Mutations in a minibinder against a Streptomyces DUF6415 protein

The binder covered a largely helical surface of the DUF6415 family natural product biosynthesis protein from Streptomyces chartreusis, where aromatic and aliphatic side chains lay among polar ones. The starting design was a helical minibinder of 93 residues. All structures were computed, and every change in binding reflects how a prediction rated the interface, not a measurement.

Target sequence: MSTTESTNTAPGVISMRAAASWFVDQPTLLRHESLKIWSTDLTDYLERLIPAVRELAGIGPADDAVAMVAMGGVGEAERRLYEPGAAGLRGETERVRRLARSVIALCDHHESLIGSSSGHDS

Starting binder sequence: SEEEFEELFESIKAVSYLLDIVKESEESEDEEEAERYESFAKKILKAYALFRNGKIDRAEFRYLLKIIRTFASGEPEIQRIIDIMLEELDELE

The predicted pose of the binder on its target:
Amino acid sequence: MSTTESTNTAPGVISMRAAASWFVDQPTLLRHESLKIWSTDLTDYLERLIPAVRELAGIGPADDAVAMVAMGGVGEAERRLYEPGAAGLRGETERVRRLARSVIALCDHHESLIGSSSGHDS
Amino acid sequence: SEEEFEELFESIKAVSYLLDIVKESEESEDEEEAERYESFAKKILKAYALFRNGKIDRAEFRYLLKIIRTFASGEPEIQRIIDIMLEELDELE
């Protein structure tokens, strides 16, 4: 399968984290066309993760440290969504890498909030 | 362990091809090539383990395999293994 996938597959938190991690760890610059696809996908992931993490953070106590850290990550992700595109391939790659790092962070916050609500840690 | 690994791959023929490539790369004098194959094998096996453990569904496993395939653009043997795995996933329906 080398063609663009057109199905509306909505990956879960685990899949989003894996994909973003692999992108961040890749040493090779992608072509602009591939990078554009990644930018689109990672943006979509953040647009889904931000409200999910915000909702989970709002369930617990108002002064919950895990929730406060998670909301910091939400703010960072929102700022990164508004960053303008770069003109060159290297700059755009770094912008998309920042999006991917926010995906990883929000996925981790999502899991931490679930673990906190299950009573394992306060 | 080799026994745990073999139990994992009995359900997908393509995993055995991956193991053969990794074993051959370990015997190679080209350490960079061996590291590249090992890196791809770890990603493929991680995605497979997530799928078999019920952590991701079939569509997510297919998605992760396609992601790995894009990073393997210069590795036709890895792409071939991934294509075999994708075909086997379709047959499980």

The first step was Ile68→Phe in the binder's third helix, where isoleucine lay against target Trp22. Predicted affinity fell sharply, and the binder could no longer be placed reliably. The ring was probably too bulky for the space beside the tryptophan.

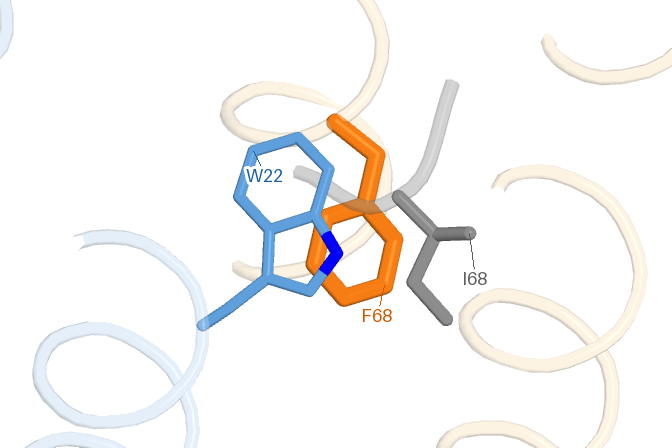
Ile68→Phe beside target Trp22, with the old side chain in gray, the new one in orange and target residues in blue. Each close-up shows one of several predicted models, with close polar atoms joined by dashes; some don't hold up in repeat predictions, and the text doesn't count them.

The second step, Ile68→Val, changed the same neighbor of target Trp22. Predicted affinity rose, and this variant became the best design so far. Valine kept the contact with one carbon fewer, which, together with the phenylalanine result, suggested a tight space suited to a small hydrophobic group.

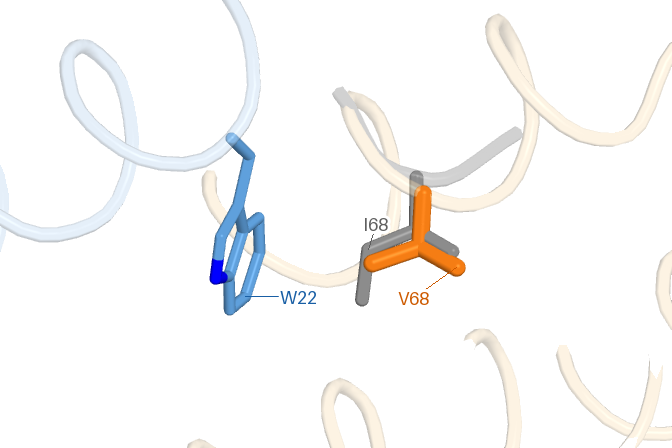
Ile68→Val next to target Trp22.

Ile84→Ala altered a fourth-helix residue that had no lasting contact with the target. The mutation was predicted to be harmful and was dropped. Alanine made no contact either, so any cost may have come from looser packing within the binder.

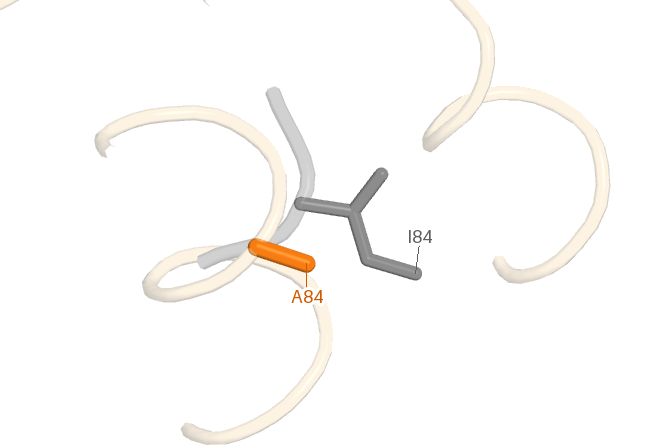
Ile84→Ala, with no target residue near enough to show.

Glu3→Gln and Ala47→Leu, in the first and second helices, replaced residues that did not steadily touch the target. The pair was predicted to bind worse and was discarded. Leu47 reached target Trp22, but binder Leu50 lost target Ile14, and binder Tyr63 and Ile67 lost target Ala19. The leucine may have wedged the surfaces apart, although it was not tested alone.

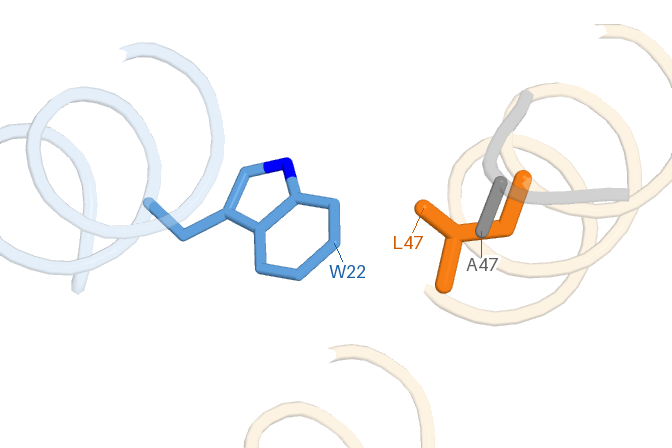
Ala47→Leu near target Trp22.

Next, Lys43→Leu was combined with Glu60→Ile. Lys43, in the second helix, rested on target Trp22, while Glu60, in the third, hydrogen-bonded to target Ser15 and the backbone of Gly12. Predicted affinity dropped steeply, leaving no dependable model of the complex. Isoleucine cannot form those side-chain hydrogen bonds, a plausible cause, though either mutation could have contributed.

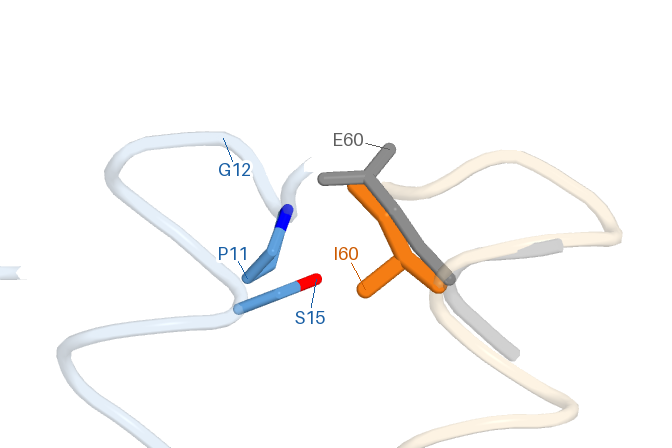
Glu60→Ile overlaid on the earlier pose, with target Pro11, Gly12 and Ser15.

Ile67→Lys came with Ile84→Leu. Ile67, in the third helix, touched target Ala19, Trp22 and Trp38, and Ile84 lay off the interface. Together they were predicted to be neutral, and neither was kept. Lys67 retained target Trp38 and formed a salt bridge with Asp41, while binder Thr70 gained a hydrogen bond to target Trp38. Lost packing against target Ser15, Ala19 and Trp22 may have offset these gains.

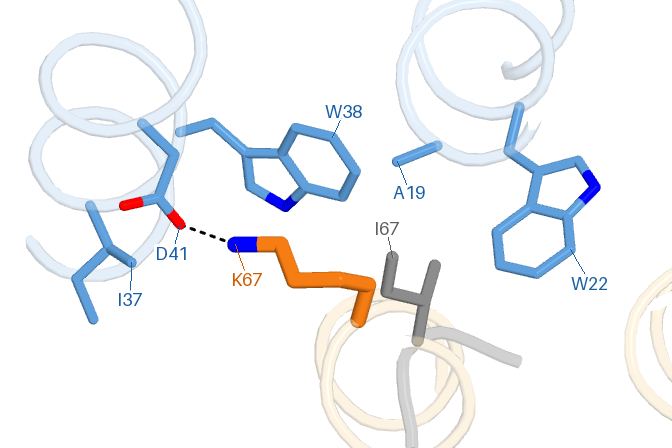
Ile67→Lys among target Ala19, Trp22, Ile37, Trp38 and Asp41.

The following step joined Leu50→Ile with Tyr63→Pro. Leu50, in the second helix, covered target Ile14, and Tyr63, in the third, met target Pro11 and Ala19 and hydrogen-bonded to Tyr45. The combination was predicted to be strongly deleterious, and the binding mode became uncertain. Proline was the likelier cause, since it removes the ring and hydroxyl and tends to break helices.

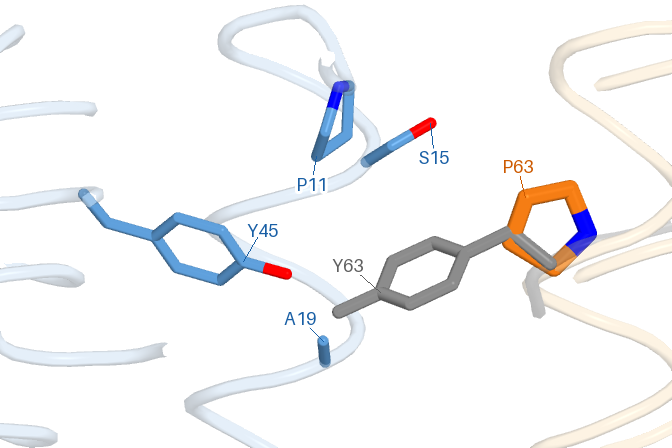
Tyr63→Pro superimposed on the earlier pose, with target Pro11, Ser15, Ala19 and Tyr45.

Glu60→Leu replaced the hydrogen-bond partner of target Gly12 and Ser15, and Arg62→His changed a nearby residue with no steady contact. This variant was predicted to bind far worse and found no convincing position on the target. Both hydrophobic replacements of Glu60 had now fared alike, pointing to a need for its polar group, although neither was made alone.

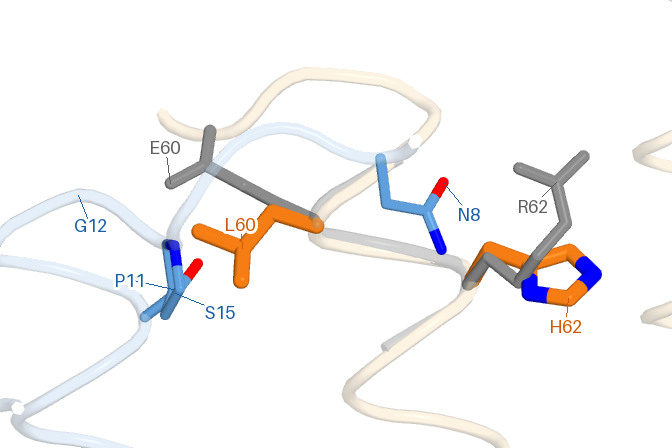
Glu60→Leu and Arg62→His laid onto the earlier pose, with target Asn8, Pro11, Gly12 and Ser15.

Leu50→Val and Leu64→Ile changed the leucine on target Ile14 and a third-helix leucine that sat against target Ser15, Ala18 and Trp22. A large fall in predicted affinity followed, with no trustworthy arrangement of the chains. Both new residues branch close to the backbone, which may have spoiled the fit or strained the helices; their effects could not be separated.

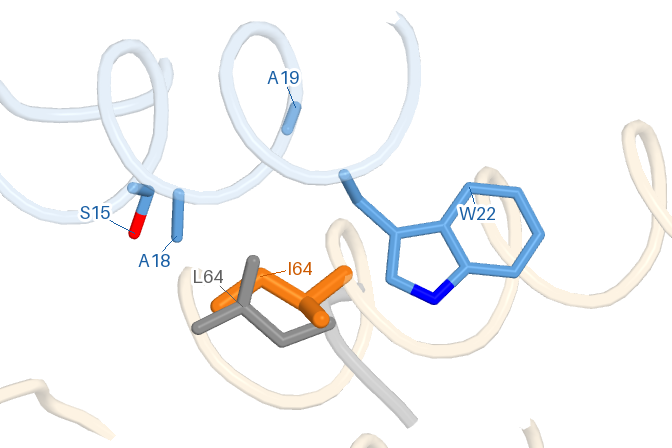
Leu64→Ile with target Ser15, Ala18, Ala19 and Trp22.

Lys43→Val was paired with Phe71→Leu. The lysine touched target Trp22, and Phe71, in the third helix, nestled among target Trp22, Phe23, Gln26 and Trp38. The pair was predicted to be very harmful, and the interface was left unresolved. Leucine probably filled the aromatic pocket poorly, but the shorter side chain at position 43 may also have mattered.

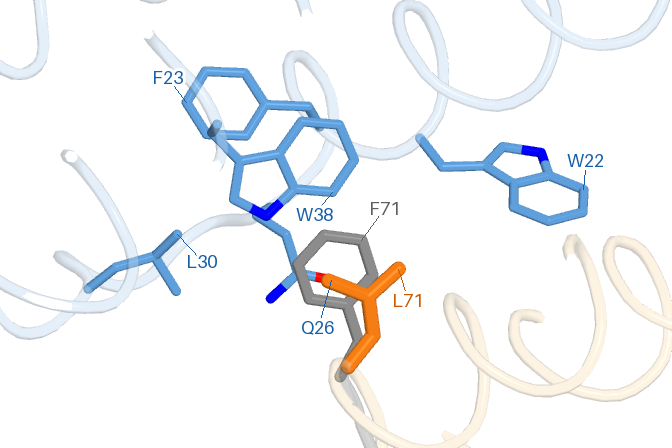
Phe71→Leu placed on the earlier pose, with target Trp22, Phe23, Gln26, Leu30 and Trp38.

Thr70→Ile changed a third-helix residue that had no persistent target contact in the best design so far. Predicted affinity fell a long way, and the mutation was not kept. Ile70 made no steady contact, and binder Ile67 lost target Ala19, too little to explain so large an effect.

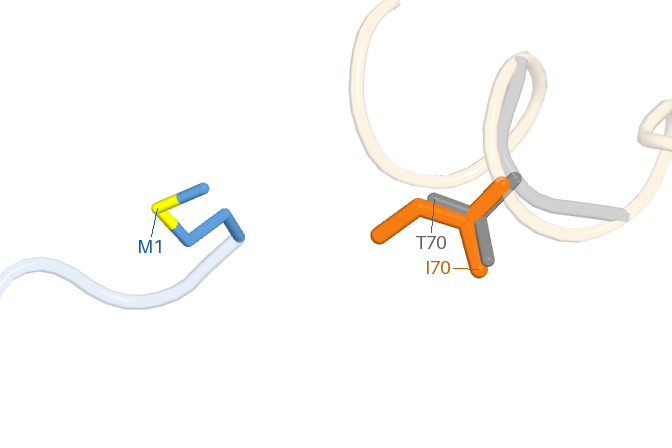
Thr70→Ile with target Met1.

Arg52→Lys, at a second-helix position off the interface, was made with Ile67→Met, where isoleucine touched target Ala19, Trp22 and Trp38. The pair was predicted to be beneficial and became the best design so far. Lys52 made no steady contact, whereas Met67 lay against target Ile37, Trp38 and Asp41. Binder Tyr63 gained a hydrogen bond to target Asp41 and packing on Tyr45, and binder Thr70 hydrogen-bonded to target Trp38, while contacts with target Ala18 and Ala19 were lost. Flexible, nonpolar methionine plausibly fitted this patch better, though its share was not isolated.

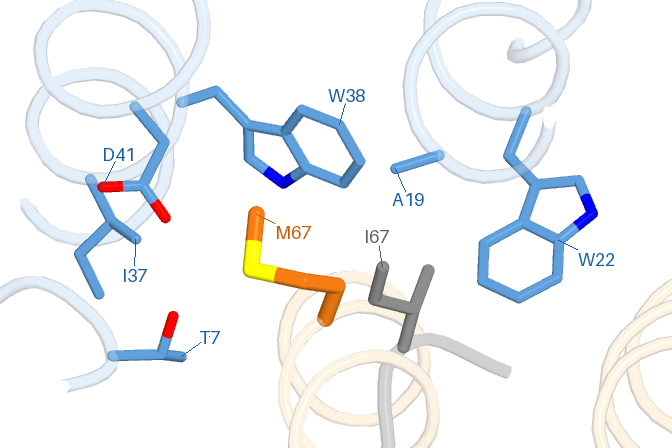
Ile67→Met with target Thr7, Ala19, Trp22, Ile37, Trp38 and Asp41.

Thr70→Ile was then made in this background, where the threonine hydrogen-bonded to target Trp38. The variant was predicted to bind worse and was set aside. Ile70 touched target Ser34 and Ile37, but the hydrogen bond was gone and binder Met67 lost target Ile37. Since isoleucine had also been unfavorable before that bond existed, its bulk or hydrophobicity may have mattered too.

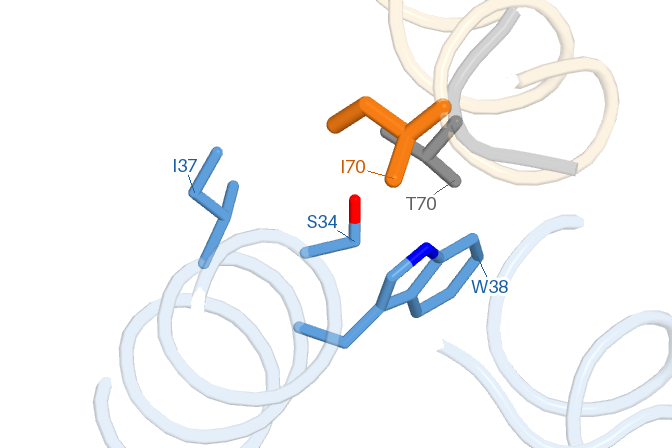
Thr70→Ile beside target Ser34, Ile37 and Trp38.

Asp57→Ser altered a binder loop residue without a stable target contact. Predicted affinity was essentially unchanged, and aspartate stayed. Serine also remained clear of the target, so the charge appeared unimportant.

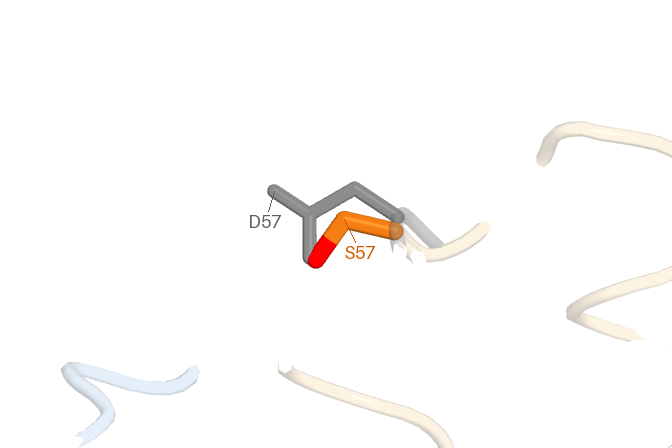
Asp57→Ser, with no target residue in range.

In the same loop, Lys55→Glu reversed the charge of a residue that only grazed target Ile14. It was predicted to be harmless but offered no gain and was not adopted. Glutamate brushed the same isoleucine, which had no charge to favor either residue.

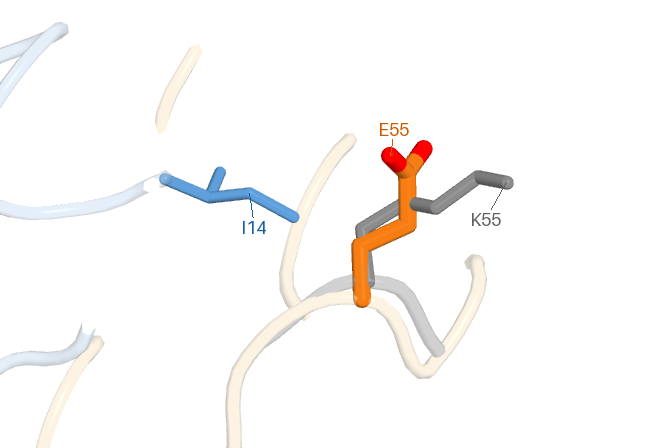
Lys55→Glu near target Ile14.

Phe40→Tyr added a hydroxyl to a second-helix residue outside the interface. Predicted binding held level, and phenylalanine was retained. The hydroxyl found no steady partner on the target.

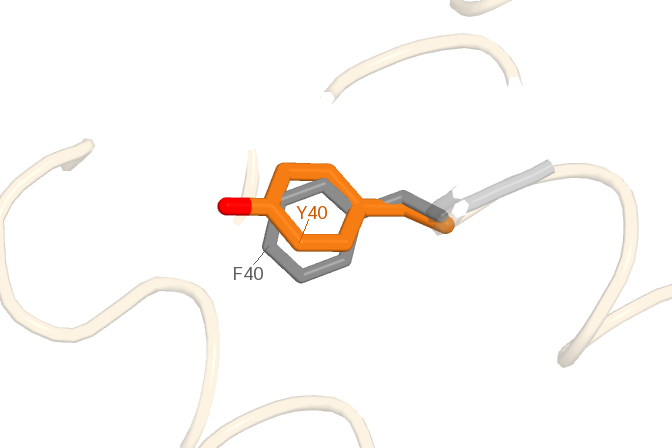
Phe40→Tyr, with no target residue close enough to draw.

Glu32→Asp shortened another second-helix residue that made no regular target contact. This was predicted to be neutral and was not carried forward. Aspartate preserved the charge and likewise stayed off the target.

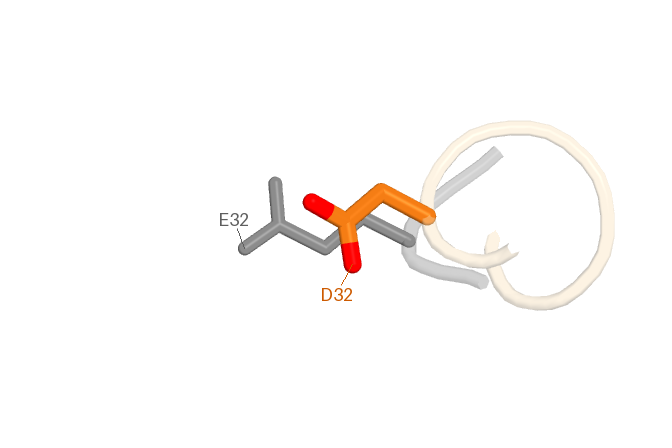
Glu32→Asp, with no target residue nearby.

Leu64→Ala trimmed the side chain that now lay against target Ser15, Ala19 and Trp22. Predicted affinity fell drastically, and no reliable complex emerged. This single mutation suggested that leucine filled an essential space, consistent with the earlier loss when isoleucine occupied the position.

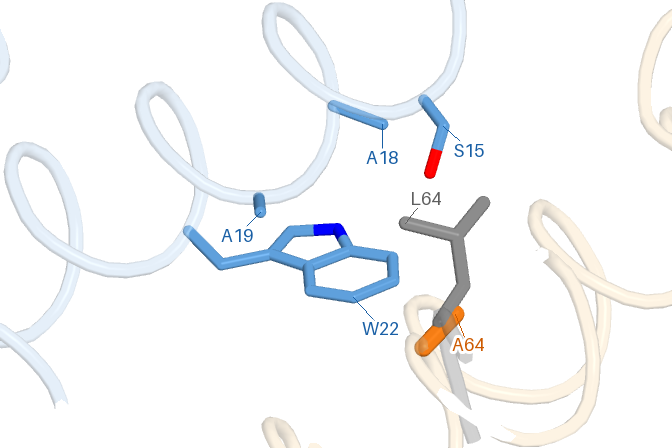
Leu64→Ala with target Ser15, Ala18, Ala19 and Trp22.

Thr70→Ile was combined with Phe71→Tyr. Thr70 hydrogen-bonded to target Trp38, and Phe71 contacted target Trp22, Phe23, Gln26, Leu30 and Trp38. The variant was predicted to bind much worse and was rejected. Ile70 took over the contact with target Ile37 from binder Met67, and Tyr71 lost target Trp22 and Phe23. The fall exceeded that for Thr70→Ile alone in this background, suggesting that the pocket accommodated a hydroxyl poorly.

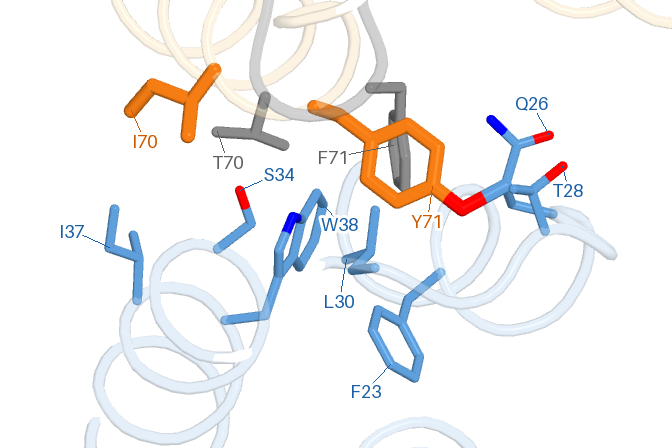
Phe71→Tyr and Thr70→Ile with target Phe23, Gln26, Thr28, Leu30, Ser34, Ile37 and Trp38.

The best design overall carried Arg52→Lys, Ile67→Met and Ile68→Val. It was predicted to bind far better than the starting design, and its interface was modelled with confidence.

Final binder sequence: SEEEFEELFESIKAVSYLLDIVKESEESEDEEEAERYESFAKKILKAYALFKNGKIDRAEFRYLLKMVRTFASGEPEIQRIIDIMLEELDELE

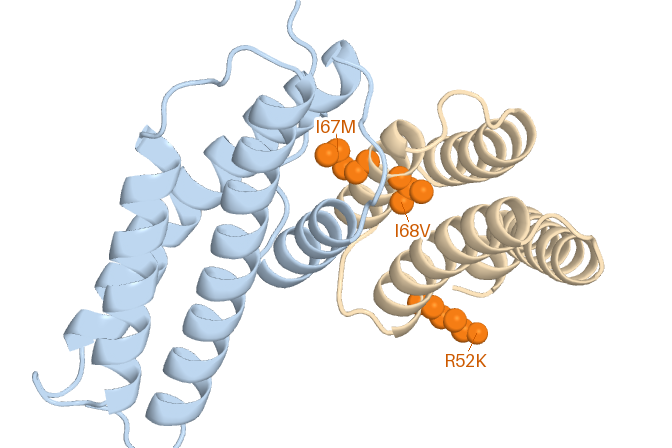
The final complex, with the target in pale blue, the binder in pale orange and side chains that differ from the start as orange spheres.

The predictions favored a binder whose third helix fitted closely against target Trp22 and Trp38. On that helix they preferred leucine at 64, a small valine at 68 and phenylalanine at 71 for the aromatic pocket, with methionine at 67 reaching target Ile37 and Asp41. Polar contacts came from binder Glu60 to target Gly12 and Ser15, Tyr63 to target Asp41 and Tyr45, and Thr70 to target Trp38. Binder Lys43 on target Trp22, and binder Leu50 and Ile56 on target Ile14, completed the interface, though none was tested alone.

The predictions disfavored an aromatic ring at binder position 68, alanine at 64 or 84, and isoleucine at 70. Evidence from paired mutations also argued against hydrophobic residues at 60, proline at 63, added bulk at 47, and leucine or tyrosine at 71. The substitutions tried at 32, 40, 55 and 57 made little predicted difference.